The target is aminoacrylate peracid reductase RutC, a bacterial enzyme of pyrimidine breakdown. Its site centres on the end of a helix and the loop that follows, with nearby strands and the C-terminal tail alongside.

Target sequence: MSVTRIDPEHRMSEAVIHNDTVYYTSVPENLDEDAEAQTANALAVIDKLLTRVGSDKSRILDATIFLVDKADFAAMNRAWDAWVSPGNAPVRCTVQASLMNPKYRVEIKIIAALNPA

The binder is a nanobody (VHH) of 124 residues, starting from this sequence: QVQLQESGGGLVQAGGSLRLSCTTSGFTFSDSRMSWFRQAPGEEREFVGEIIIFIDRTRYADSVKGRFTISRDNAKNTFYLQMNSLKTEDTAVYYCARLQYGARSSDLSGYDPWGQGTQVTVSS

Modelled complex:
């Protein structure tokens, strides 16, 4: 089975597809905003990537949310709950962690199935 | 302003060929997932085919597989529907549409914008 690497660079690819499955990590672009706004932005970035590769958020299997401040858990969930596909919630894990860009309040890693052929 | 404009419709005899164009503006064409739909009188809009431009992947409704082909020209922000071996049941208004980010391709409400439509009439 072939591995497709989207926008590969020296250290990482933007996304990887294998076995009709896409692997992606999203970070917010609105770095001066709070955790709720950054979560909403990172989720919109996921939507764009999934559309570009022939998937959508109802096809997400697994999501790992890295959250810098656990006091932001409710704020992150407000953005998530407004966005998640009804009846199609993925498995999800939320972990407190320091992130390598000090302005990130959240980072979201997903695994999603492609739309059927 | 986001716009789609179909062209190339017309009258053609059964067994003939026709090529439709959808010219786009106001969005990043190369990142888009674009579709052709058709609507016969008294019918609902029917999916014909799509192109996922970024990964250059096409998909077709069973009724047109092997007869219709979607291609694109990124320099012109345009994608095409080549229709061969046309049948009278292919008579319809043909629309191009863009799938919104985050939408399901099976949900007609997920497409915005739509073109104005171009009539294809296949005579026996």
């Amino acid at each position: 089975m072939s591995v497709t690497r989207i926008d590969p660079e020296h250290r990482m690819s933007e996304a990887v597809i294998h076995n009709d499955t896409v692997y992606y990590t999203s970070v917010p672009e609105n770095l001066d905003e709070d955790a709720e706004a950054q979560t909403a932005n990172a989720l919109a970035v996921i939507d764009k990537l999934l559309t570009r590769v022939g998937s959508d958020k109802s096809r997400i299997l697994d999501a790992t949310i890295f959250l810098v401040d656990k006091a932001d858990f409710a704020a992150m969930n407000r953005a998530w709950d407004a966005w998640v596909s009804p009846g199609n919630a993925p498995v999800r894990c939320t972990v407190q962690a320091s992130l390598m860009n000090p302005k990130y309040r959240v980072e979201i890693k997903i695994i999603a199935a492609l739309n059927p052929a | 302003q986001v716009q789609l404009q179909e062209s190339g419709g017309g009258l053609v005899q059964a067994g003939g060929s026709l090529r439709l164009s959808c010219t786009t503006s106001g969005f990043t064409f190369s990142d888009s997932r674009m579709s052709w739909f058709r609507q016969a009188p008294g019918e609902e809009r029917e999916f014909v085919g799509e192109i996922i431009i970024f990964i250059d992947r096409t998909r077709y409704a069973d009724s047109v597989k092997g007869r219709f082909t979607i291609s694109r020209d990124n320099a012109k922000n345009t994608f095409y529907l080549q229709m061969n071996s046309l049948k009278t049941e292919d008579t319809a208004v043909y629309y191009c549409a863009r799938l919104q980010y985050g939408a399901r391709s099976s949900d007609l409400s997920g497409y915005d914008p739509w073109g104005q439509g171009t009539q294809v009439t296949v005579s026996s």

All structures and outcomes here come from computational prediction and assessment of the interface, not from measurement. Numbering is sequential along each chain and follows no antibody scheme. Each step mutates the current lead, meaning the best binder so far.

## Step 1: F54D and Y101H

Q: In CDR2, binder F54 rests against target I6 and R52, while Y101 in CDR3 lies against target K48 and T51. What do F54D and Y101H do together?

A: Predicted binding is far weaker, and the starting design remains the current lead. The variant has no reliable pose. Losing nonpolar surface at both positions is a plausible cause.

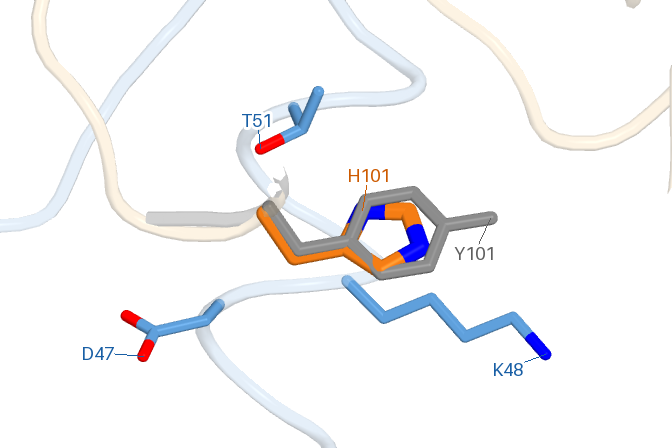
Y101H beside target D47, K48 and T51, with the old side chain gray, the new one orange and target residues blue. These views use one predicted model apiece and draw its polar contacts as dashes; only those that persist from model to model count as bonds in the text.

## Step 2: R59K and Y101L

Q: Binder R59 in CDR2 contacts target A117, and binder Y101 meets target K48 and T51. How does R59K with Y101L fare?

A: Predicted affinity is much lower, so neither is kept. The binder cannot be placed with confidence. Lysine preserves the charge, but leucine may be a poor substitute for tyrosine's broad ring.

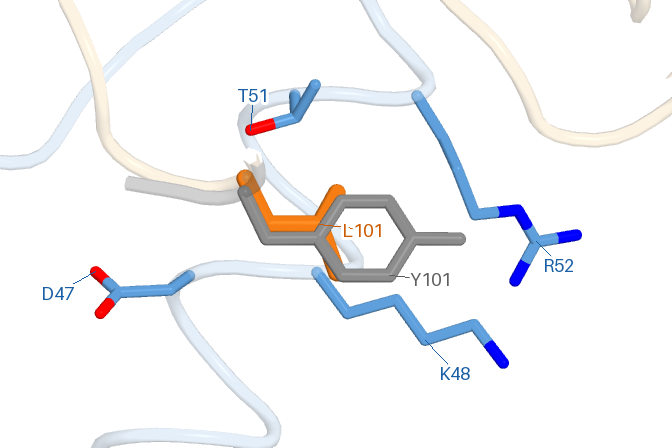
Y101L overlaid on the current lead's pose, near target K48, T51 and R52.

## Step 3: A103R

Q: Binder A103 in CDR3 only grazes target D56. What happens with A103R?

A: Predicted binding is about the same, and the current lead keeps alanine. Arginine also just brushes D56, so the opposite charges apparently make no useful pair.

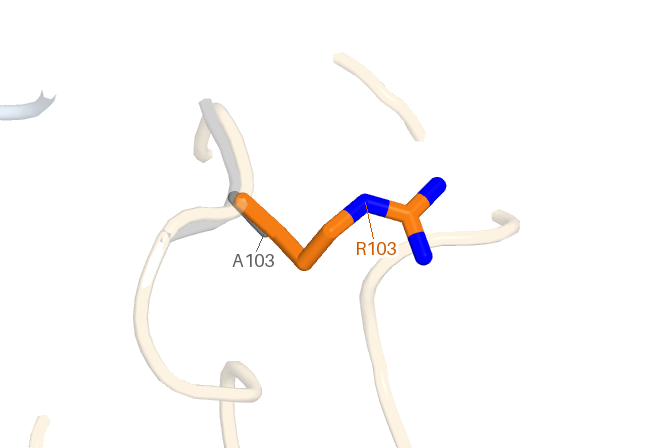
A103R, with no target residue close enough to draw.

## Step 4: A103D and R104L

Q: Binder A103 skims target D56, and its neighbour R104 hydrogen-bonds to target S85. What follows from A103D with R104L?

A: The modelled interface deteriorates sharply, and both are dropped. No dependable pose emerges. Aspartate may repel D56, and leucine's side chain cannot form hydrogen bonds.

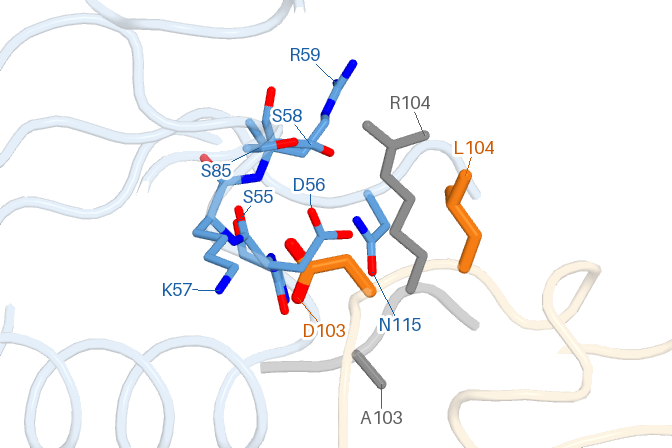
A103D and R104L overlaid on the current lead's pose, near target D56, K57, S58 and S85.

## Step 5: D31E and R59Q

Q: Binder D31 in CDR1 lies against target R52 in a salt bridge, and binder R59 touches target A117. What is the effect of D31E with R59Q?

A: Predicted affinity is lower, so the current lead stands. The new contacts are uncertain. Glutamate's extra length could misalign the salt bridge, or glutamine could fall short of A117.

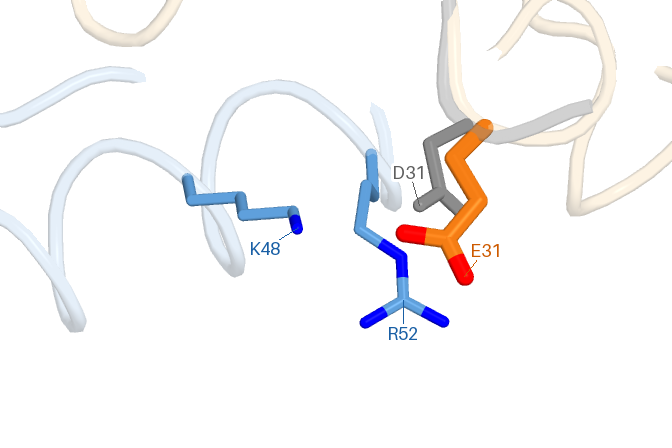
D31E overlaid on the current lead's pose, beside target K48 and R52.

## Step 6: F54H and R104T

Q: Binder F54 contacts target I6 and R52, and binder R104 hydrogen-bonds to target S85. How does F54H with R104T compare?

A: Predicted affinity is essentially unchanged, and neither is carried forward. H54 stays against R52 and hydrogen-bonds to it and to target D7, while T104 rests on target D56. The I6 and S85 contacts vanish, as does the backbone hydrogen bond from binder G102 to target T51, so gains and losses may cancel.

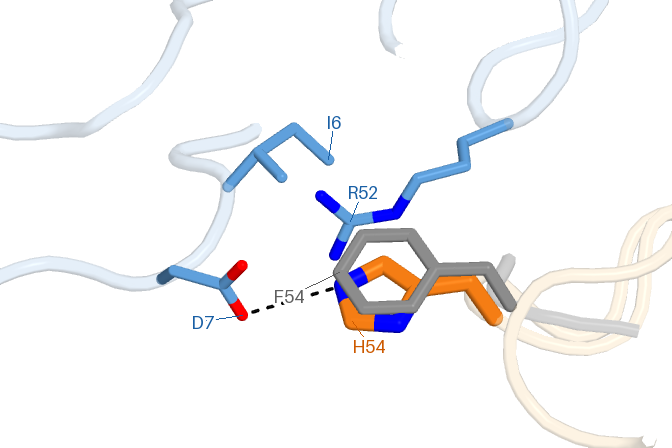
F54H with target I6, D7 and R52.

## Step 7: G102R

Q: The backbone of binder G102 in CDR3 hydrogen-bonds to target T51. What does G102R do?

A: Predicted binding becomes far weaker, so glycine stays. No trustworthy pose is found. The loop probably needs glycine's small size or backbone freedom to approach the helix.

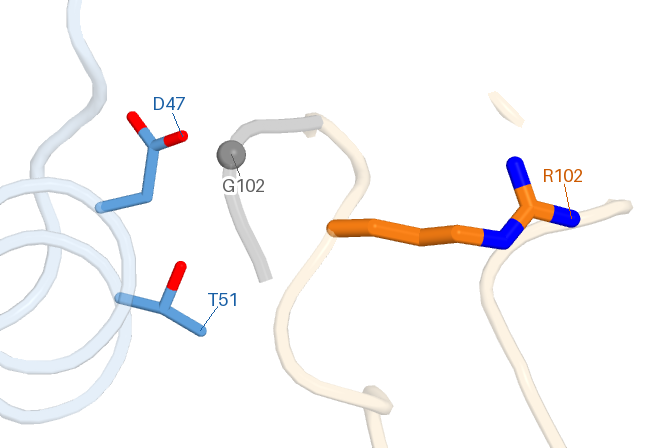
G102R near target D47 and T51.

## Step 8: I55L and Q100N

Q: Binder I55 in CDR2 sits against target V53, and Q100 in CDR3 scarcely reaches target T51. What comes of I55L with Q100N?

A: The modelled interface deteriorates greatly, and the pair is discarded. With the pose unresolved, contacts cannot explain why such conservative mutations cost so much.

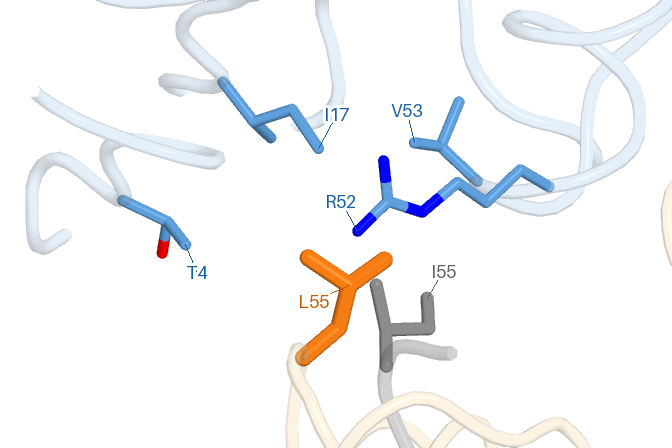
I55L among target T4, I17, R52 and V53.

## Step 9: F54W and Y101Q

Q: Binder F54 meets target I6 and R52, and binder Y101 meets target K48 and T51. What about F54W with Y101Q?

A: Much lower predicted affinity leaves the current lead in place. The binder's position is uncertain. Tryptophan may be too bulky, and glutamine lacks a flat ring to lay against the helix.

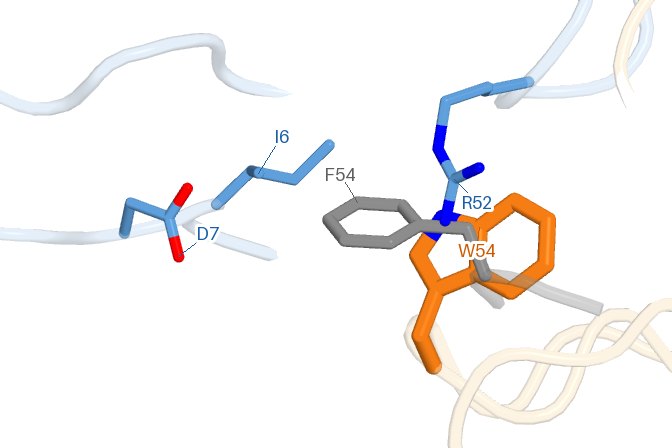
F54W beside target I6, D7 and R52.

## Step 10: D31E and L99Y

Q: Binder D31 pairs with target R52, while L99 in CDR3 lightly touches target T51. How do D31E and L99Y perform?

A: Predicted binding is much weaker, and neither is retained. There is no reliable pose to inspect, but tyrosine could crowd CDR3, and glutamate could strain the charge pair.

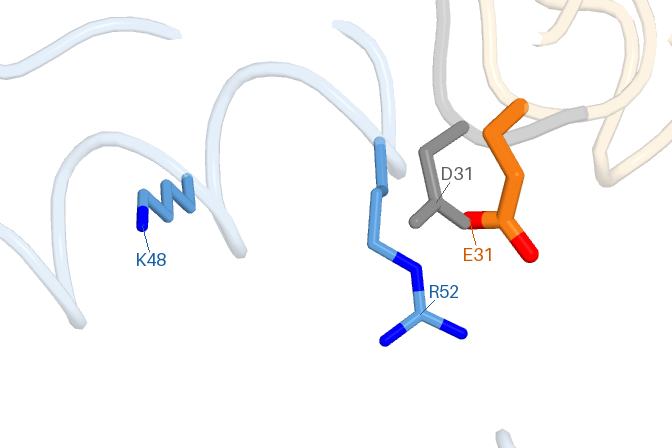
D31E near target K48 and R52.

## Step 11: D31Y and F54L

Q: Binder D31 forms a salt bridge with target R52, and binder F54 contacts target I6 and R52. What results from D31Y with F54L?

A: Predicted affinity is far lower, and the pair is set aside. The pose is unclear. Tyrosine cannot make the salt bridge, although this step does not separate the two mutations.

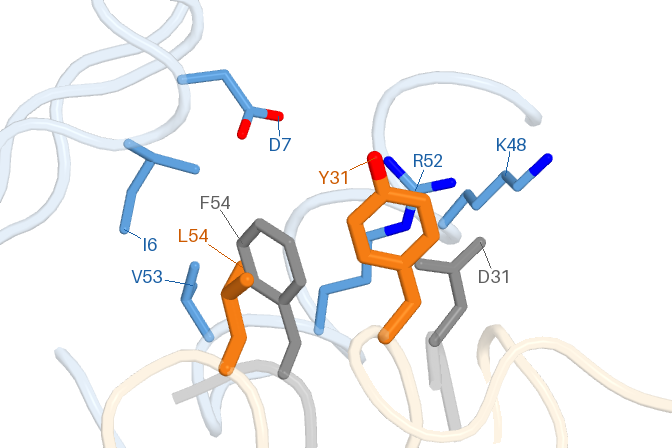
D31Y and F54L with target I6, K48, R52 and V53.

## Step 12: R59I and R104H

Q: Binder R59 rests on target A117, and binder R104 hydrogen-bonds to target S85. What do R59I and R104H change?

A: The modelled interface deteriorates, so both arginines stay for now. New contacts cannot be assigned confidently. Shorter side chains may fail to reach the same partners.

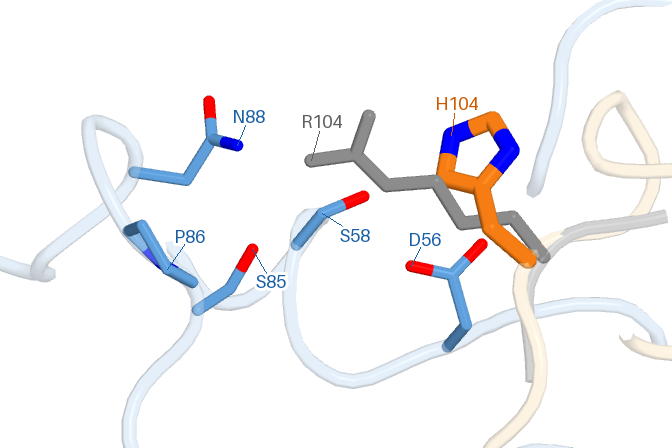
R104H near target D56, S58 and S85.

## Step 13: I52V and G102R

Q: Binder I52 in CDR2 lies against target V53 and G54, and binder G102 bonds through its backbone to target T51. How does I52V with G102R fare?

A: Predicted binding is far weaker, and both are rejected. The model settles on no firm pose. G102R alone is similarly costly, so the effect of valine is unknown.

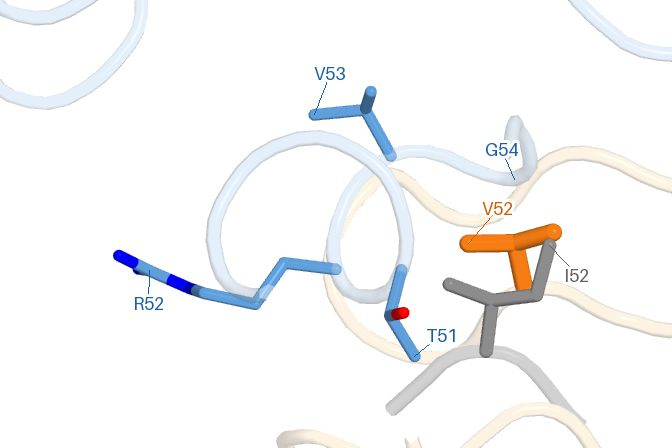
I52V beside target T51, R52, V53 and G54.

## Step 14: R33S and F54D

Q: Binder R33 in CDR1 contacts target G54 and hydrogen-bonds to target N115, while binder F54 meets target I6 and R52. What happens with R33S and F54D?

A: The modelled interface deteriorates severely, and the current lead holds. No convincing pose remains. Aspartate may sit poorly near the target's nonpolar I6 and acidic D7, and serine may leave a gap.

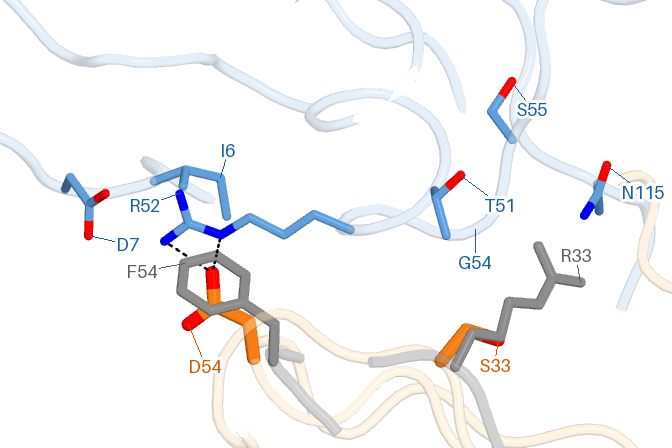
R33S and F54D with target I6, D7, R52, G54 and N115.

## Step 15: Y101L

Q: Binder Y101 lies against target K48 and T51. What does Y101L do alone?

A: Predicted affinity is much lower, so tyrosine stays. The pose is again uncertain. This mutation could by itself account for step 2, and it suggests that the helix needs more than a merely hydrophobic partner here.

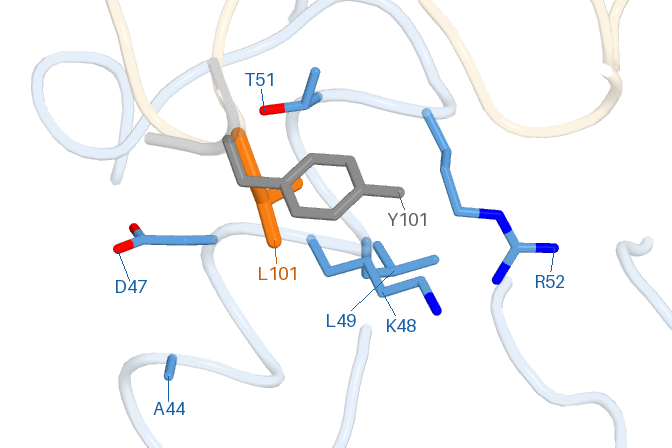
Y101L overlaid on the current lead's pose, near target D47, K48, T51 and R52.

## Step 16: R33H

Q: Binder R33 touches target G54 and hydrogen-bonds to target N115. What is the effect of R33H?

A: Predicted binding is stronger, and this variant becomes the current lead. H33 only brushes target T51 and N115. Elsewhere, binder R57 gains a salt bridge with target D20, and binder R104 settles against target D56. The shorter side chain may let the nanobody seat itself better, so the benefit appears indirect.

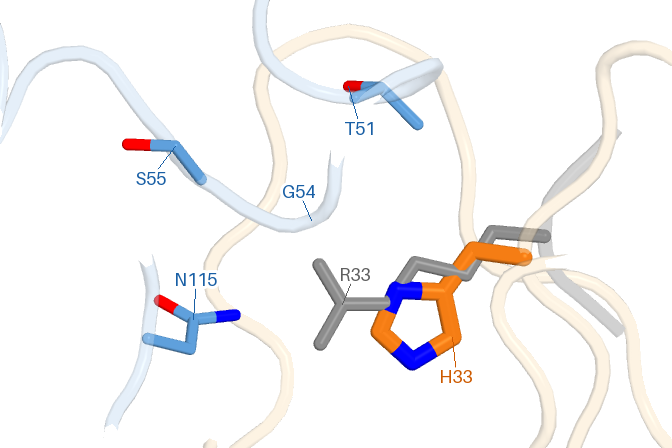
R33H near target T51, G54 and N115.

## Step 17: F54L

Q: With H33 in place, binder F54 still contacts target I6 and R52. How does F54L fare?

A: The modelled interface improves, and F54L joins the current lead. Leucine keeps both contacts, and binder I55 now reaches target I17. A smaller nonpolar side chain may let CDR2 fit closer to the strands. The loss in step 11 may therefore reflect D31Y, though that variant also lacks H33.

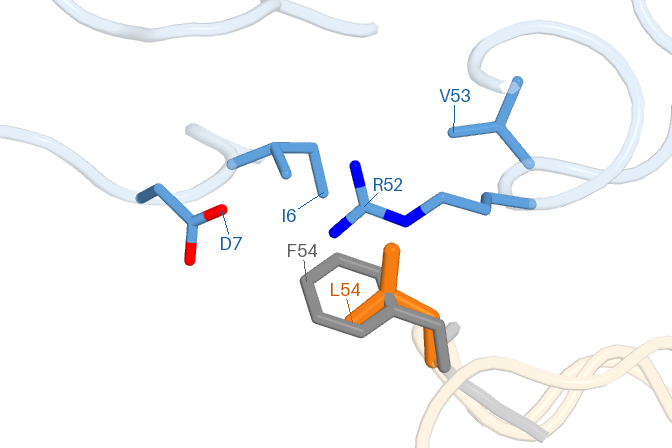
F54L among target I6, D7, R52 and V53.

## Step 18: Q100R and R104Y

Q: Binder Q100 grazes target T51, while binder R104 now rests on target D56 and hydrogen-bonds to target S58. What do Q100R and R104Y do?

A: Predicted affinity is higher, and both enter the current lead. R100 hardly touches T51, whereas Y104 gives up the S58 bond and lies against target D56 and K57. The ring may cover this loop better, but neither mutation is tested alone, so the gain belongs to the pair.

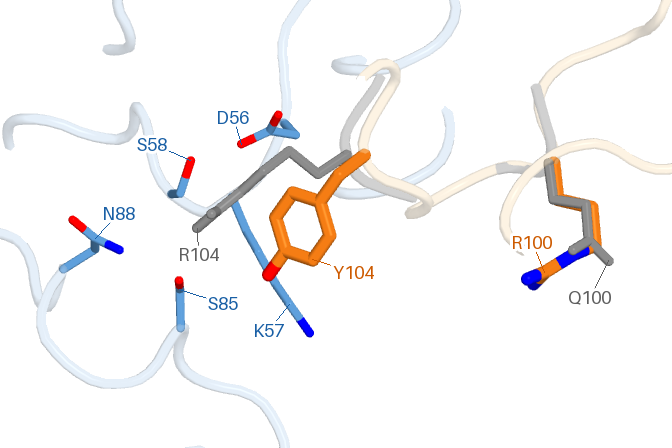
Q100R and R104Y with target D56, K57, S58 and S85.

## The final design

The best design carries R33H, F54L, Q100R and R104Y. Its interface is modelled with confidence, and its predicted binding is far stronger than that of the starting design.

Final sequence: QVQLQESGGGLVQAGGSLRLSCTTSGFTFSDSHMSWFRQAPGEEREFVGEIIILIDRTRYADSVKGRFTISRDNAKNTFYLQMNSLKTEDTAVYYCARLRYGAYSSDLSGYDPWGQGTQVTVSS

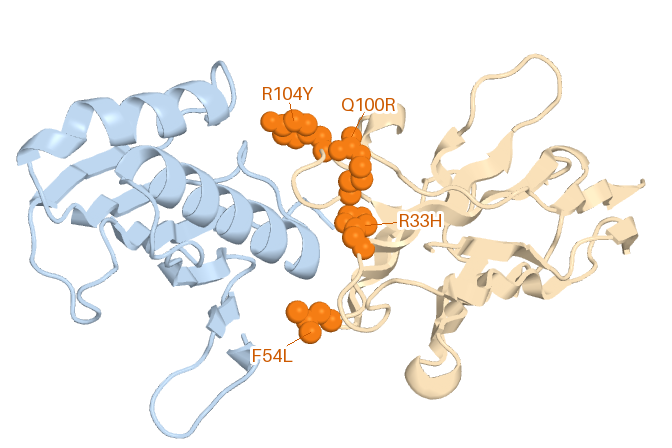
The whole final complex, with the target pale blue, the binder pale orange and side chains that differ from the start as orange spheres.

## What this target wants

Along the target helix, the predictions favor binder Y101 against target K48 and T51, binder G102 for its backbone hydrogen bond to T51, and binder D31 for a salt bridge with target R52. Binder L99 also rests on T51. Single mutations support the tyrosine and glycine, while the evidence for aspartate comes only from paired changes.

In CDR2, they favor aliphatic side chains at I52, L54 and I55, covering the patch around target I6, I17 and V53. Beside these, binder R57 pairs with target D20, and binder R59 reaches target A117. Histidine is preferred to arginine at binder position 33, and binder Y104, together with R100, suits the target loop at D56 and K57.

The predictions argue most directly against leucine at binder position 101 and arginine at 102. Less certainly, they disfavor other replacements for Y101, changes to D31, and aspartate or tryptophan at binder position 54.